Researcher: The target is a bacterial pyridoxamine 5'-phosphate oxidase family protein: MPSGSCNSLSELPERASGVVLGAERGVLGTLDSRGRPHLVPVCWIALQGRLYVPVDHKPKSAKVQQRVRNVERNPEASLLLDHYERDWTRLGWVMVRGPAHVEPVGEASASFVARYEQYALHPPEDEAIVLQPRRILWWTWQ

The starting binder is a nanobody, numbered sequentially along its chain: QVQLVETGGGLVQPGGSLRLSCTASGFIGGILEGTWYRQAPGKQRELVAVINPILNKINYTDSVRGRFTISRDNTKNMVYLQMNSLKPEDTAVYYCNVDLGSSWGQGTQVTVSS

Predicted complex (target, then binder):
Amino acid sequence: MPSGSCNSLSELPERASGVVLGAERGVLGTLDSRGRPHLVPVCWIALQGRLYVPVDHKPKSAKVQQRVRNVERNPEASLLLDHYERDWTRLGWVMVRGPAHVEPVGEASASFVARYEQYALHPPEDEAIVLQPRRILWWTWQ
Amino acid sequence: QVQLVETGGGLVQPGGSLRLSCTASGFIGGILEGTWYRQAPGKQRELVAVINPILNKINYTDSVRGRFTISRDNTKNMVYLQMNSLKPEDTAVYYCNVDLGSSWGQGTQVTVSS
Repeated sequence: MPSGSCNSLSELPERASGVVLGAERGVLGTLDSRGRPHLVPVCWIALQGRLYVPVDHKPKSAKVQQRVRNVERNPEASLLLDHYERDWTRLGWVMVRGPAHVEPVGEASASFVARYEQYALHPPEDEAIVLQPRRILWWTWQ
Repeated sequence: QVQLVETGGGLVQPGGSLRLSCTASGFIGGILEGTWYRQAPGKQRELVAVINPILNKINYTDSVRGRFTISRDNTKNMVYLQMNSLKPEDTAVYYCNVDLGSSWGQGTQVTVSS
């Protein structure tokens, strides 16, 4: 079962890149004020070698803002992208690690609209958490 | 490094058709997500169409829905945009984007004028 690491998304082998392309949601990992892991499902896109997670100003809970507070206090972050199905020969995951910060969504708004139908109606206009890949770990069954 | 080349632009009369092609080169997976954007002078780059064959998603911006068709050929690493019933408002530089981490290409100019 192949595994490895690299420093950029463009270096992923074919099967791992397929896992990333098929992942509609990711799991964003950040550290809370007590140093505990905080994990939430997120929409995401890649643009120019960076990963963007939108900051949704109309969340059902204040927990959307928790990820922003976490990143501003400690920039260590991870984005986990995976594929699970009952045919285990098709399994894989990719974990992107690096520093993250908050910036205006800017040009990435169009990429969110391109990827998610819900954003086509209400494009993201505010901020995004931006993860700079420093180290990428991957694993695939085949 | 992944490189993108857009071709197929040109000058066309209103109501005409063009077919744009996007070729990705460099080492990439055999699976491509294709996106087309366009940018008119003085405007922001905007989404035109997206195709993701892994997720079976095809989407279009409202202004082109029913007139443009995005498609791909997995065996050739090609993404296409068939543009029918072209209008002067479609005049722009058209850009494709494929796979993760790719930079913008130079684009291909589409000009629709009488």

Where does it sit?

Modeller: Mainly against the target's helical stretch around L21 and G22. Binder I31 touches target L21, while the binder's CDR2 covers target G22 and E24. In CDR3, L100 meets a hydrophobic patch on the target, and the framework reaches target E107, S111 and A114. All structures and effects here are computed, not measured by experiment.

Researcher: Would a variant with L100->N and S102->L, both in CDR3, bind less well than the starting design?

Modeller: Yes, it is predicted to bind less well. Binder L100 lies against target L9, V20, L21 and A46, while S102 only grazes target Q48. The variant cannot be placed reliably. A polar asparagine seems ill suited to that greasy patch, but this trial cannot separate the substitutions.

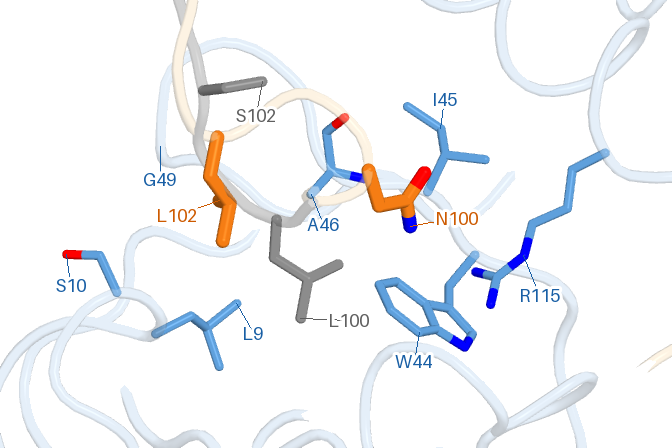
L100->N and S102->L near target L9, A46 and G49, with old side chains gray, new ones orange and target residues blue. In every panel, a dashed line is a polar contact in that particular model; some don't hold up in repeat predictions, and the text doesn't count them.

Researcher: How does L100->A alone change affinity?

Modeller: It probably lowers it, and the binding position becomes uncertain. Alanine is nonpolar but much shorter than leucine, which suggests that the patch needs bulk to cover it. The starting design remains the parent sequence.

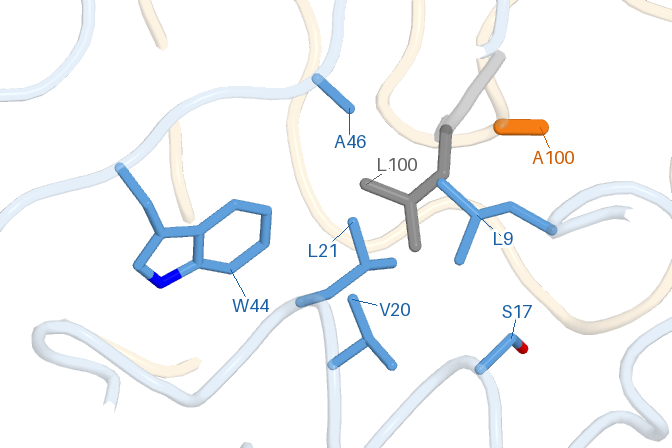
L100->A, overlaid on the earlier design's pose, with target L9, V20, L21 and A46.

Researcher: Does I54->R in CDR2, with G101->S in CDR3, gain or lose affinity?

Modeller: It is predicted to lose affinity. Binder I54 rests on target G22, and G101 brushes target Q48 and G49. No dependable complex emerges for the variant. Arginine may be too long and charged for that flat spot, though the serine could also be responsible.

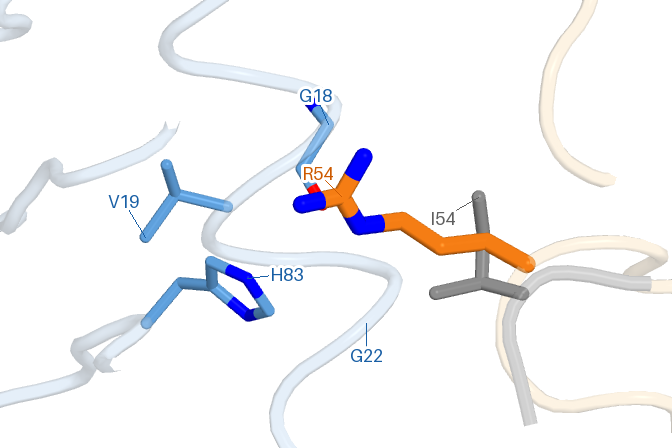
I54->R beside target G18, V19, G22 and H83.

Researcher: Is P53->T in CDR2 enhancing, neutral or detrimental?

Modeller: Strongly enhancing, in the prediction. Neither residue keeps a steady contact with the target, so the effect looks indirect. Binder L32 and D99 now touch target L21, I31 leaves it, and L100 also reaches target S17. Removing proline's backbone constraint may let the loops settle differently. This becomes the parent sequence.

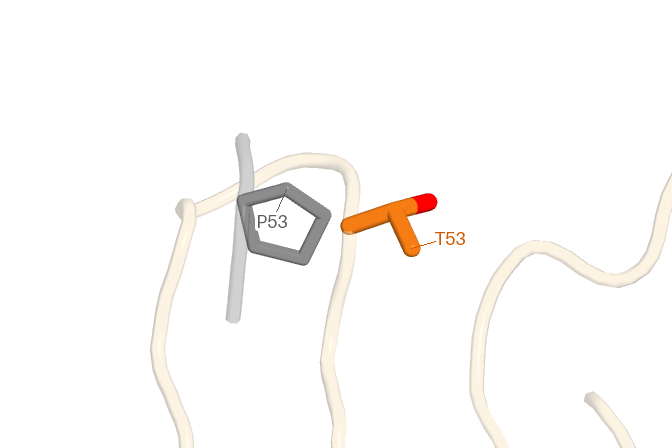
P53->T, with no target residue close enough to be drawn.

Researcher: Tell me plainly whether E33->Q in CDR1 helps or harms binding.

Modeller: It is predicted to help. Both side chains lie against target L21, but glutamine is uncharged, which plausibly suits a hydrophobic neighbour better. The backbone of binder G30 also gains a hydrogen bond to target E14, and S102 closes onto target Q48. Q33 is carried forward.

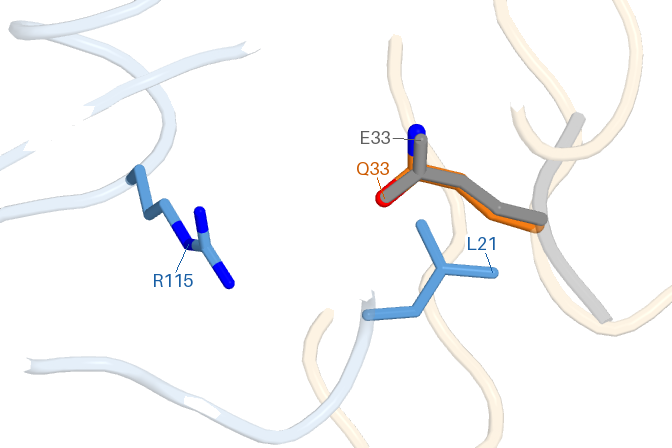
E33->Q near target L21 and R115.

Researcher: Is the binder improved by L55->Y in CDR2?

Modeller: It appears not; predicted binding worsens sharply. Binder L55 fits against target G22 and E24, whereas the tyrosine variant has no trustworthy placement. A rigid ring may be too large so close to the target's backbone. Leucine stays.

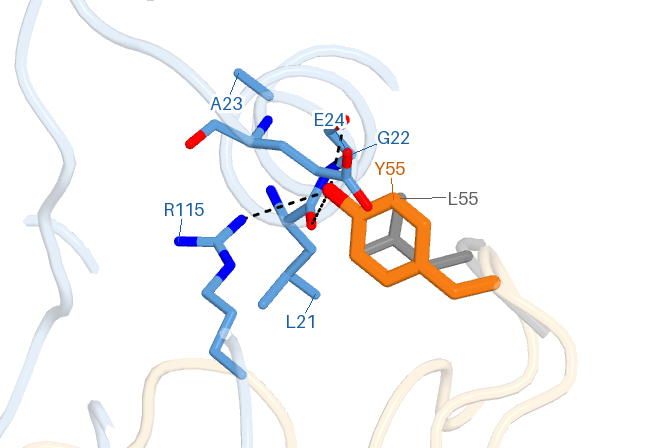
L55->Y near target L21, G22, A23 and E24.

Researcher: Would G30->N in CDR1, together with L100->S, bind less well than the parent sequence?

Modeller: Yes, it is expected to bind far less well. In the parent sequence, G30 hydrogen bonds through its backbone to target E14, and L100 covers target L9, S17, V20 and L21. The variant's position is unresolved. A small polar serine at 100 is the likelier cause, given the alanine result, but N30 is not tested alone.

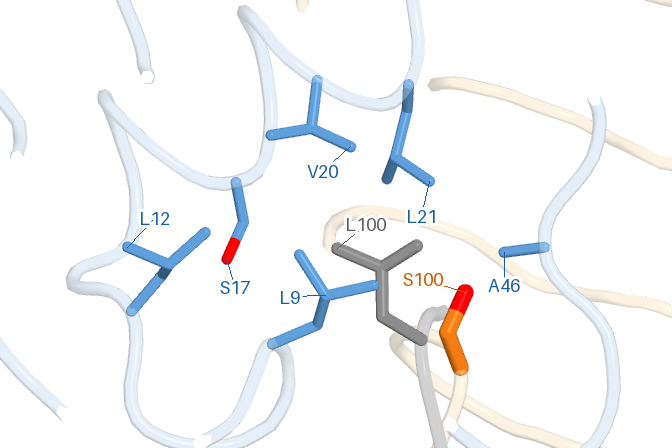
L100->S among target L9, S17, V20 and L21.

Researcher: How does Q33->N with D99->L, in CDR1 and CDR3, change affinity?

Modeller: It probably lowers it a great deal. Both original residues touch target L21, and the variant has no reliable pose. Asparagine might fall short, or the branched leucine might crowd the site. Neither substitution is kept.

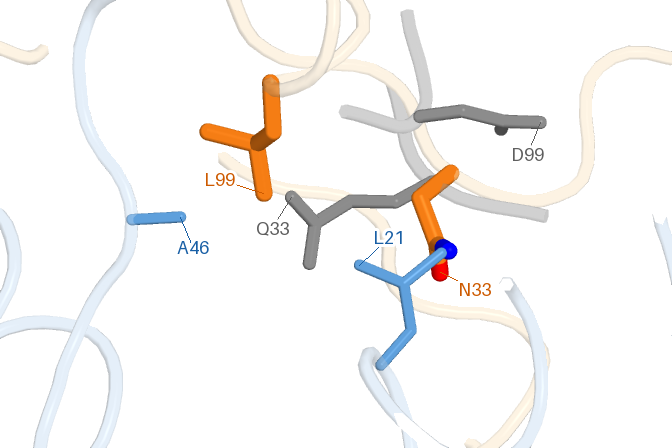
Q33->N and D99->L, overlaid on the earlier design's pose, with target L21 and A46.

Researcher: Does I54->V gain or lose affinity?

Modeller: It gains predicted affinity. Isoleucine touches target G18 and G22, while valine touches L21 and G22. Being one carbon smaller, it may nestle closer to the helix while remaining hydrophobic. V54 joins the parent sequence.

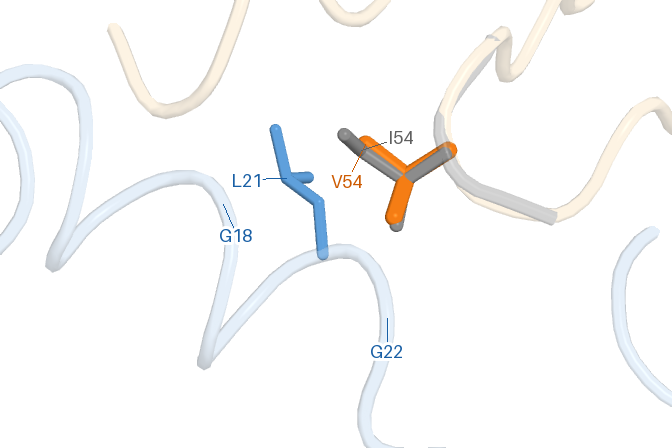
I54->V beside target G18, L21 and G22.

Researcher: How would you classify G101->D?

Modeller: As neutral for predicted affinity. Glycine and aspartate both only skim target S10, so the added charge seems to have little to interact with. The parent sequence is unchanged.

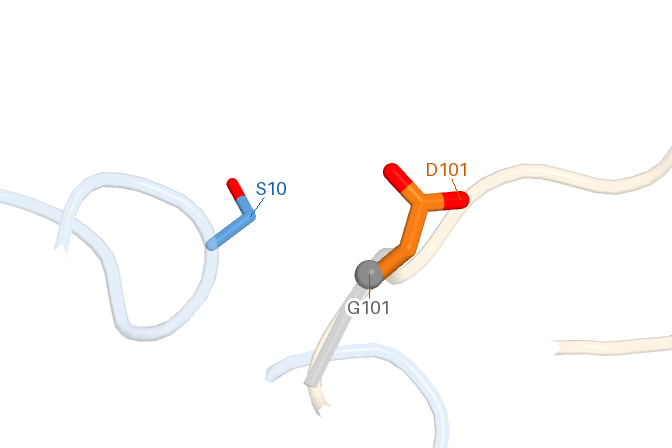
G101->D near target S10.

Researcher: Does L32->F in CDR1, combined with D99->S, help or harm?

Modeller: It is predicted to harm binding. Binder L32 contacts target S17 and L21, whereas phenylalanine contacts E14, G18 and L21. Meanwhile, the shorter serine at 99 almost loses touch with target L21. Either the shifted contact or the thinner cover on L21 could account for it, and the pair is dropped.

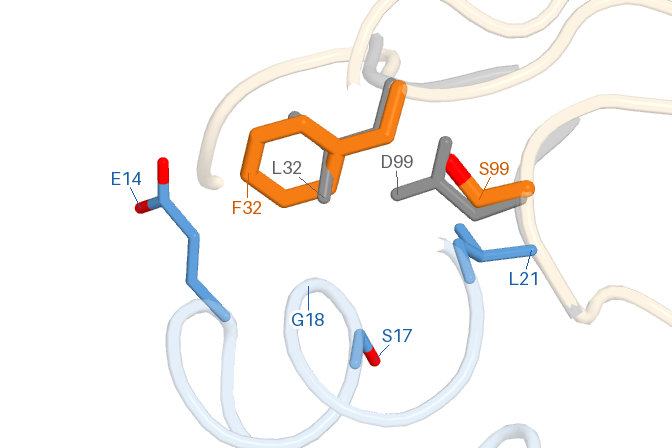
L32->F and D99->S near target E14, S17, G18 and L21.

Researcher: Is the binder improved by G29->Q in CDR1 with D99->N?

Modeller: It appears so, by prediction. Binder G29 hardly reaches target E14, but glutamine lies against it and hydrogen bonds to the backbone of target L12. N99 keeps the contact with target L21 while shedding a charge. Both could contribute, and both enter the parent sequence.

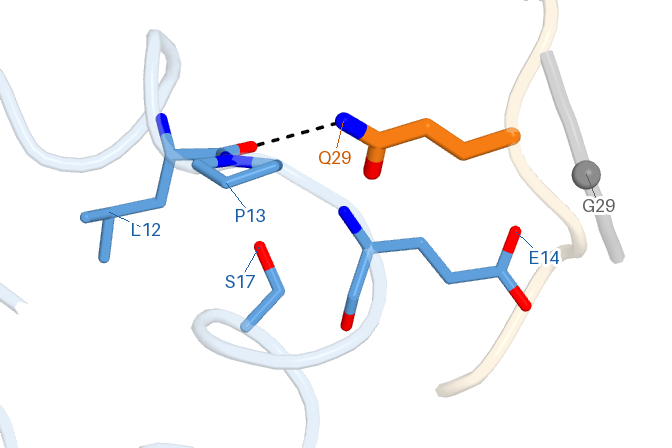
G29->Q beside target L12, P13, E14 and S17.

Researcher: Would L55->F with S102->D bind less well?

Modeller: Yes, far less well in the prediction. F55 still meets target G22 and E24, and D102 still meets target Q48. However, binder Q29 and G30 lose their hydrogen bonds to target L12 and E14, and V54 leaves target L21. A ring at 55 may displace the binder, in keeping with the tyrosine result, but the aspartate cannot be cleared.

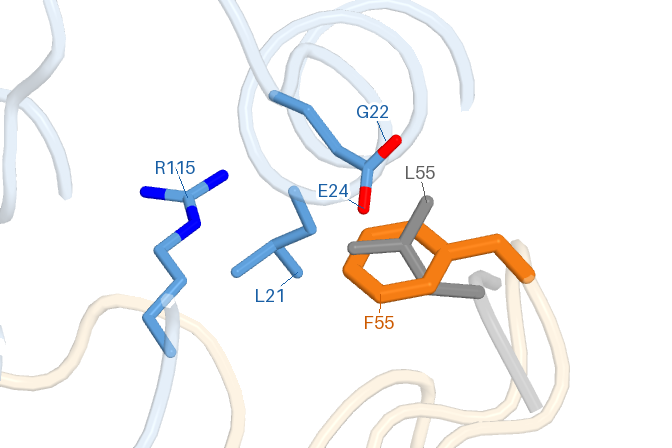
L55->F near target L21, G22, E24 and R115.

Researcher: How does G30->R with G101->L change affinity?

Modeller: It probably raises it. Binder R30 retains the backbone hydrogen bond to target E14 and adds side-chain packing and a salt bridge with it. L101, like the glycine, only brushes target S10. The contacts point toward arginine, though no trial isolates it. Both are carried forward.

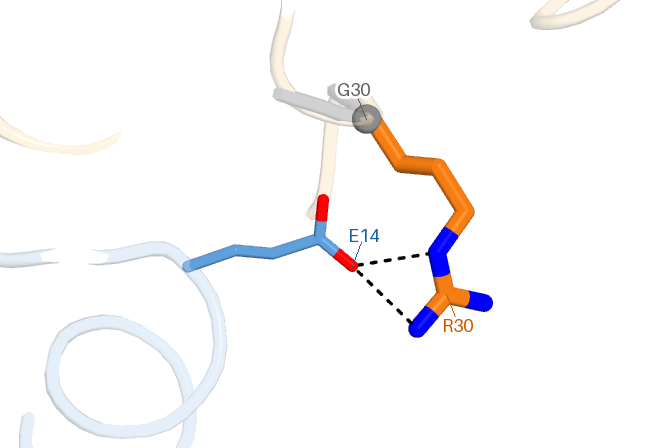
G30->R beside target E14.

Researcher: Does N52->R in CDR2 gain or lose affinity?

Modeller: It is predicted to lose a great deal. Binder N52 hydrogen bonds to the backbone of target L21, and with arginine the complex is no longer well defined. The longer side chain probably cannot fit where asparagine makes that short link. N52 stays.

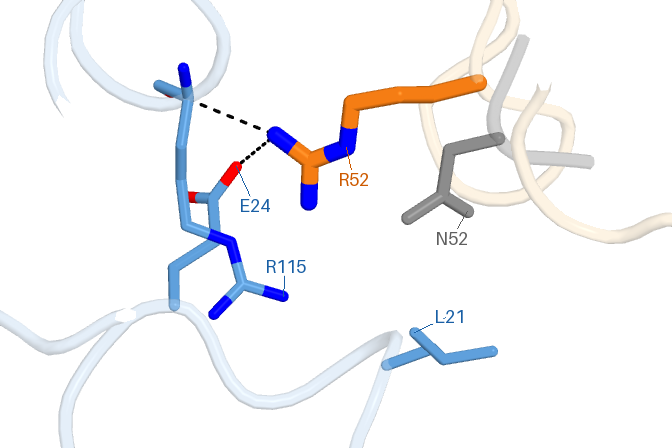
N52->R near target L21, E24 and R115.

Researcher: Which design comes out best overall?

Modeller: The one carrying G29->Q, G30->R, E33->Q, P53->T, I54->V, D99->N and G101->L. It has a confidently modelled interface and is predicted to bind far better than the start.

Its sequence is: QVQLVETGGGLVQPGGSLRLSCTASGFIQRILQGTWYRQAPGKQRELVAVINTVLNKINYTDSVRGRFTISRDNTKNMVYLQMNSLKPEDTAVYYCNVNLLSSWGQGTQVTVSS

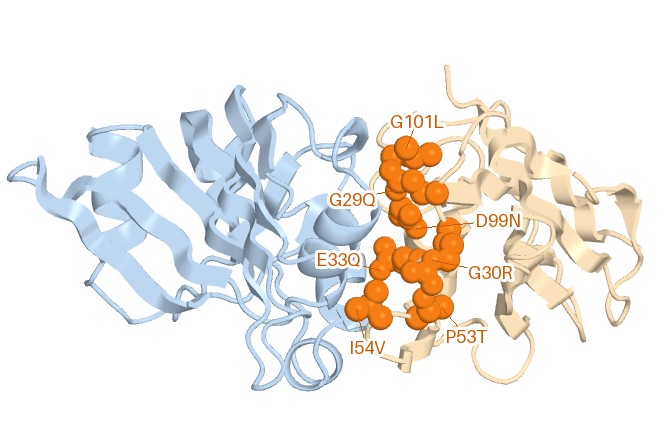
The whole final complex, with the target pale blue, the binder pale orange and side chains that differ from the start as orange spheres.

Researcher: What does this target want from a binder?

Modeller: The predictions favor close cover of target L21, supplied by binder L32, Q33, V54, N99 and L100. Position 100 suits a bulky hydrophobic residue, 54 a compact one, and 33 and possibly 99 a neutral amide. N52 supplies a hydrogen bond to the target's backbone, and threonine is preferred to proline beside it at 53.

Around that core, the favored design has polar partners: Q29 for the backbone of target L12, R30 for target E14 and K57 for target E24. Binder N59 hydrogen bonds to the backbone of target A114, and framework Y37 and W104 rest on target L47 and Q48. Position 101 seems tolerant.

The predictions argue against small or polar residues at 100, aromatic rings in place of L55 and arginine at 52. Arginine at 54, phenylalanine at 32, and leucine or serine at 99 are also suspect, although each appears only alongside another substitution.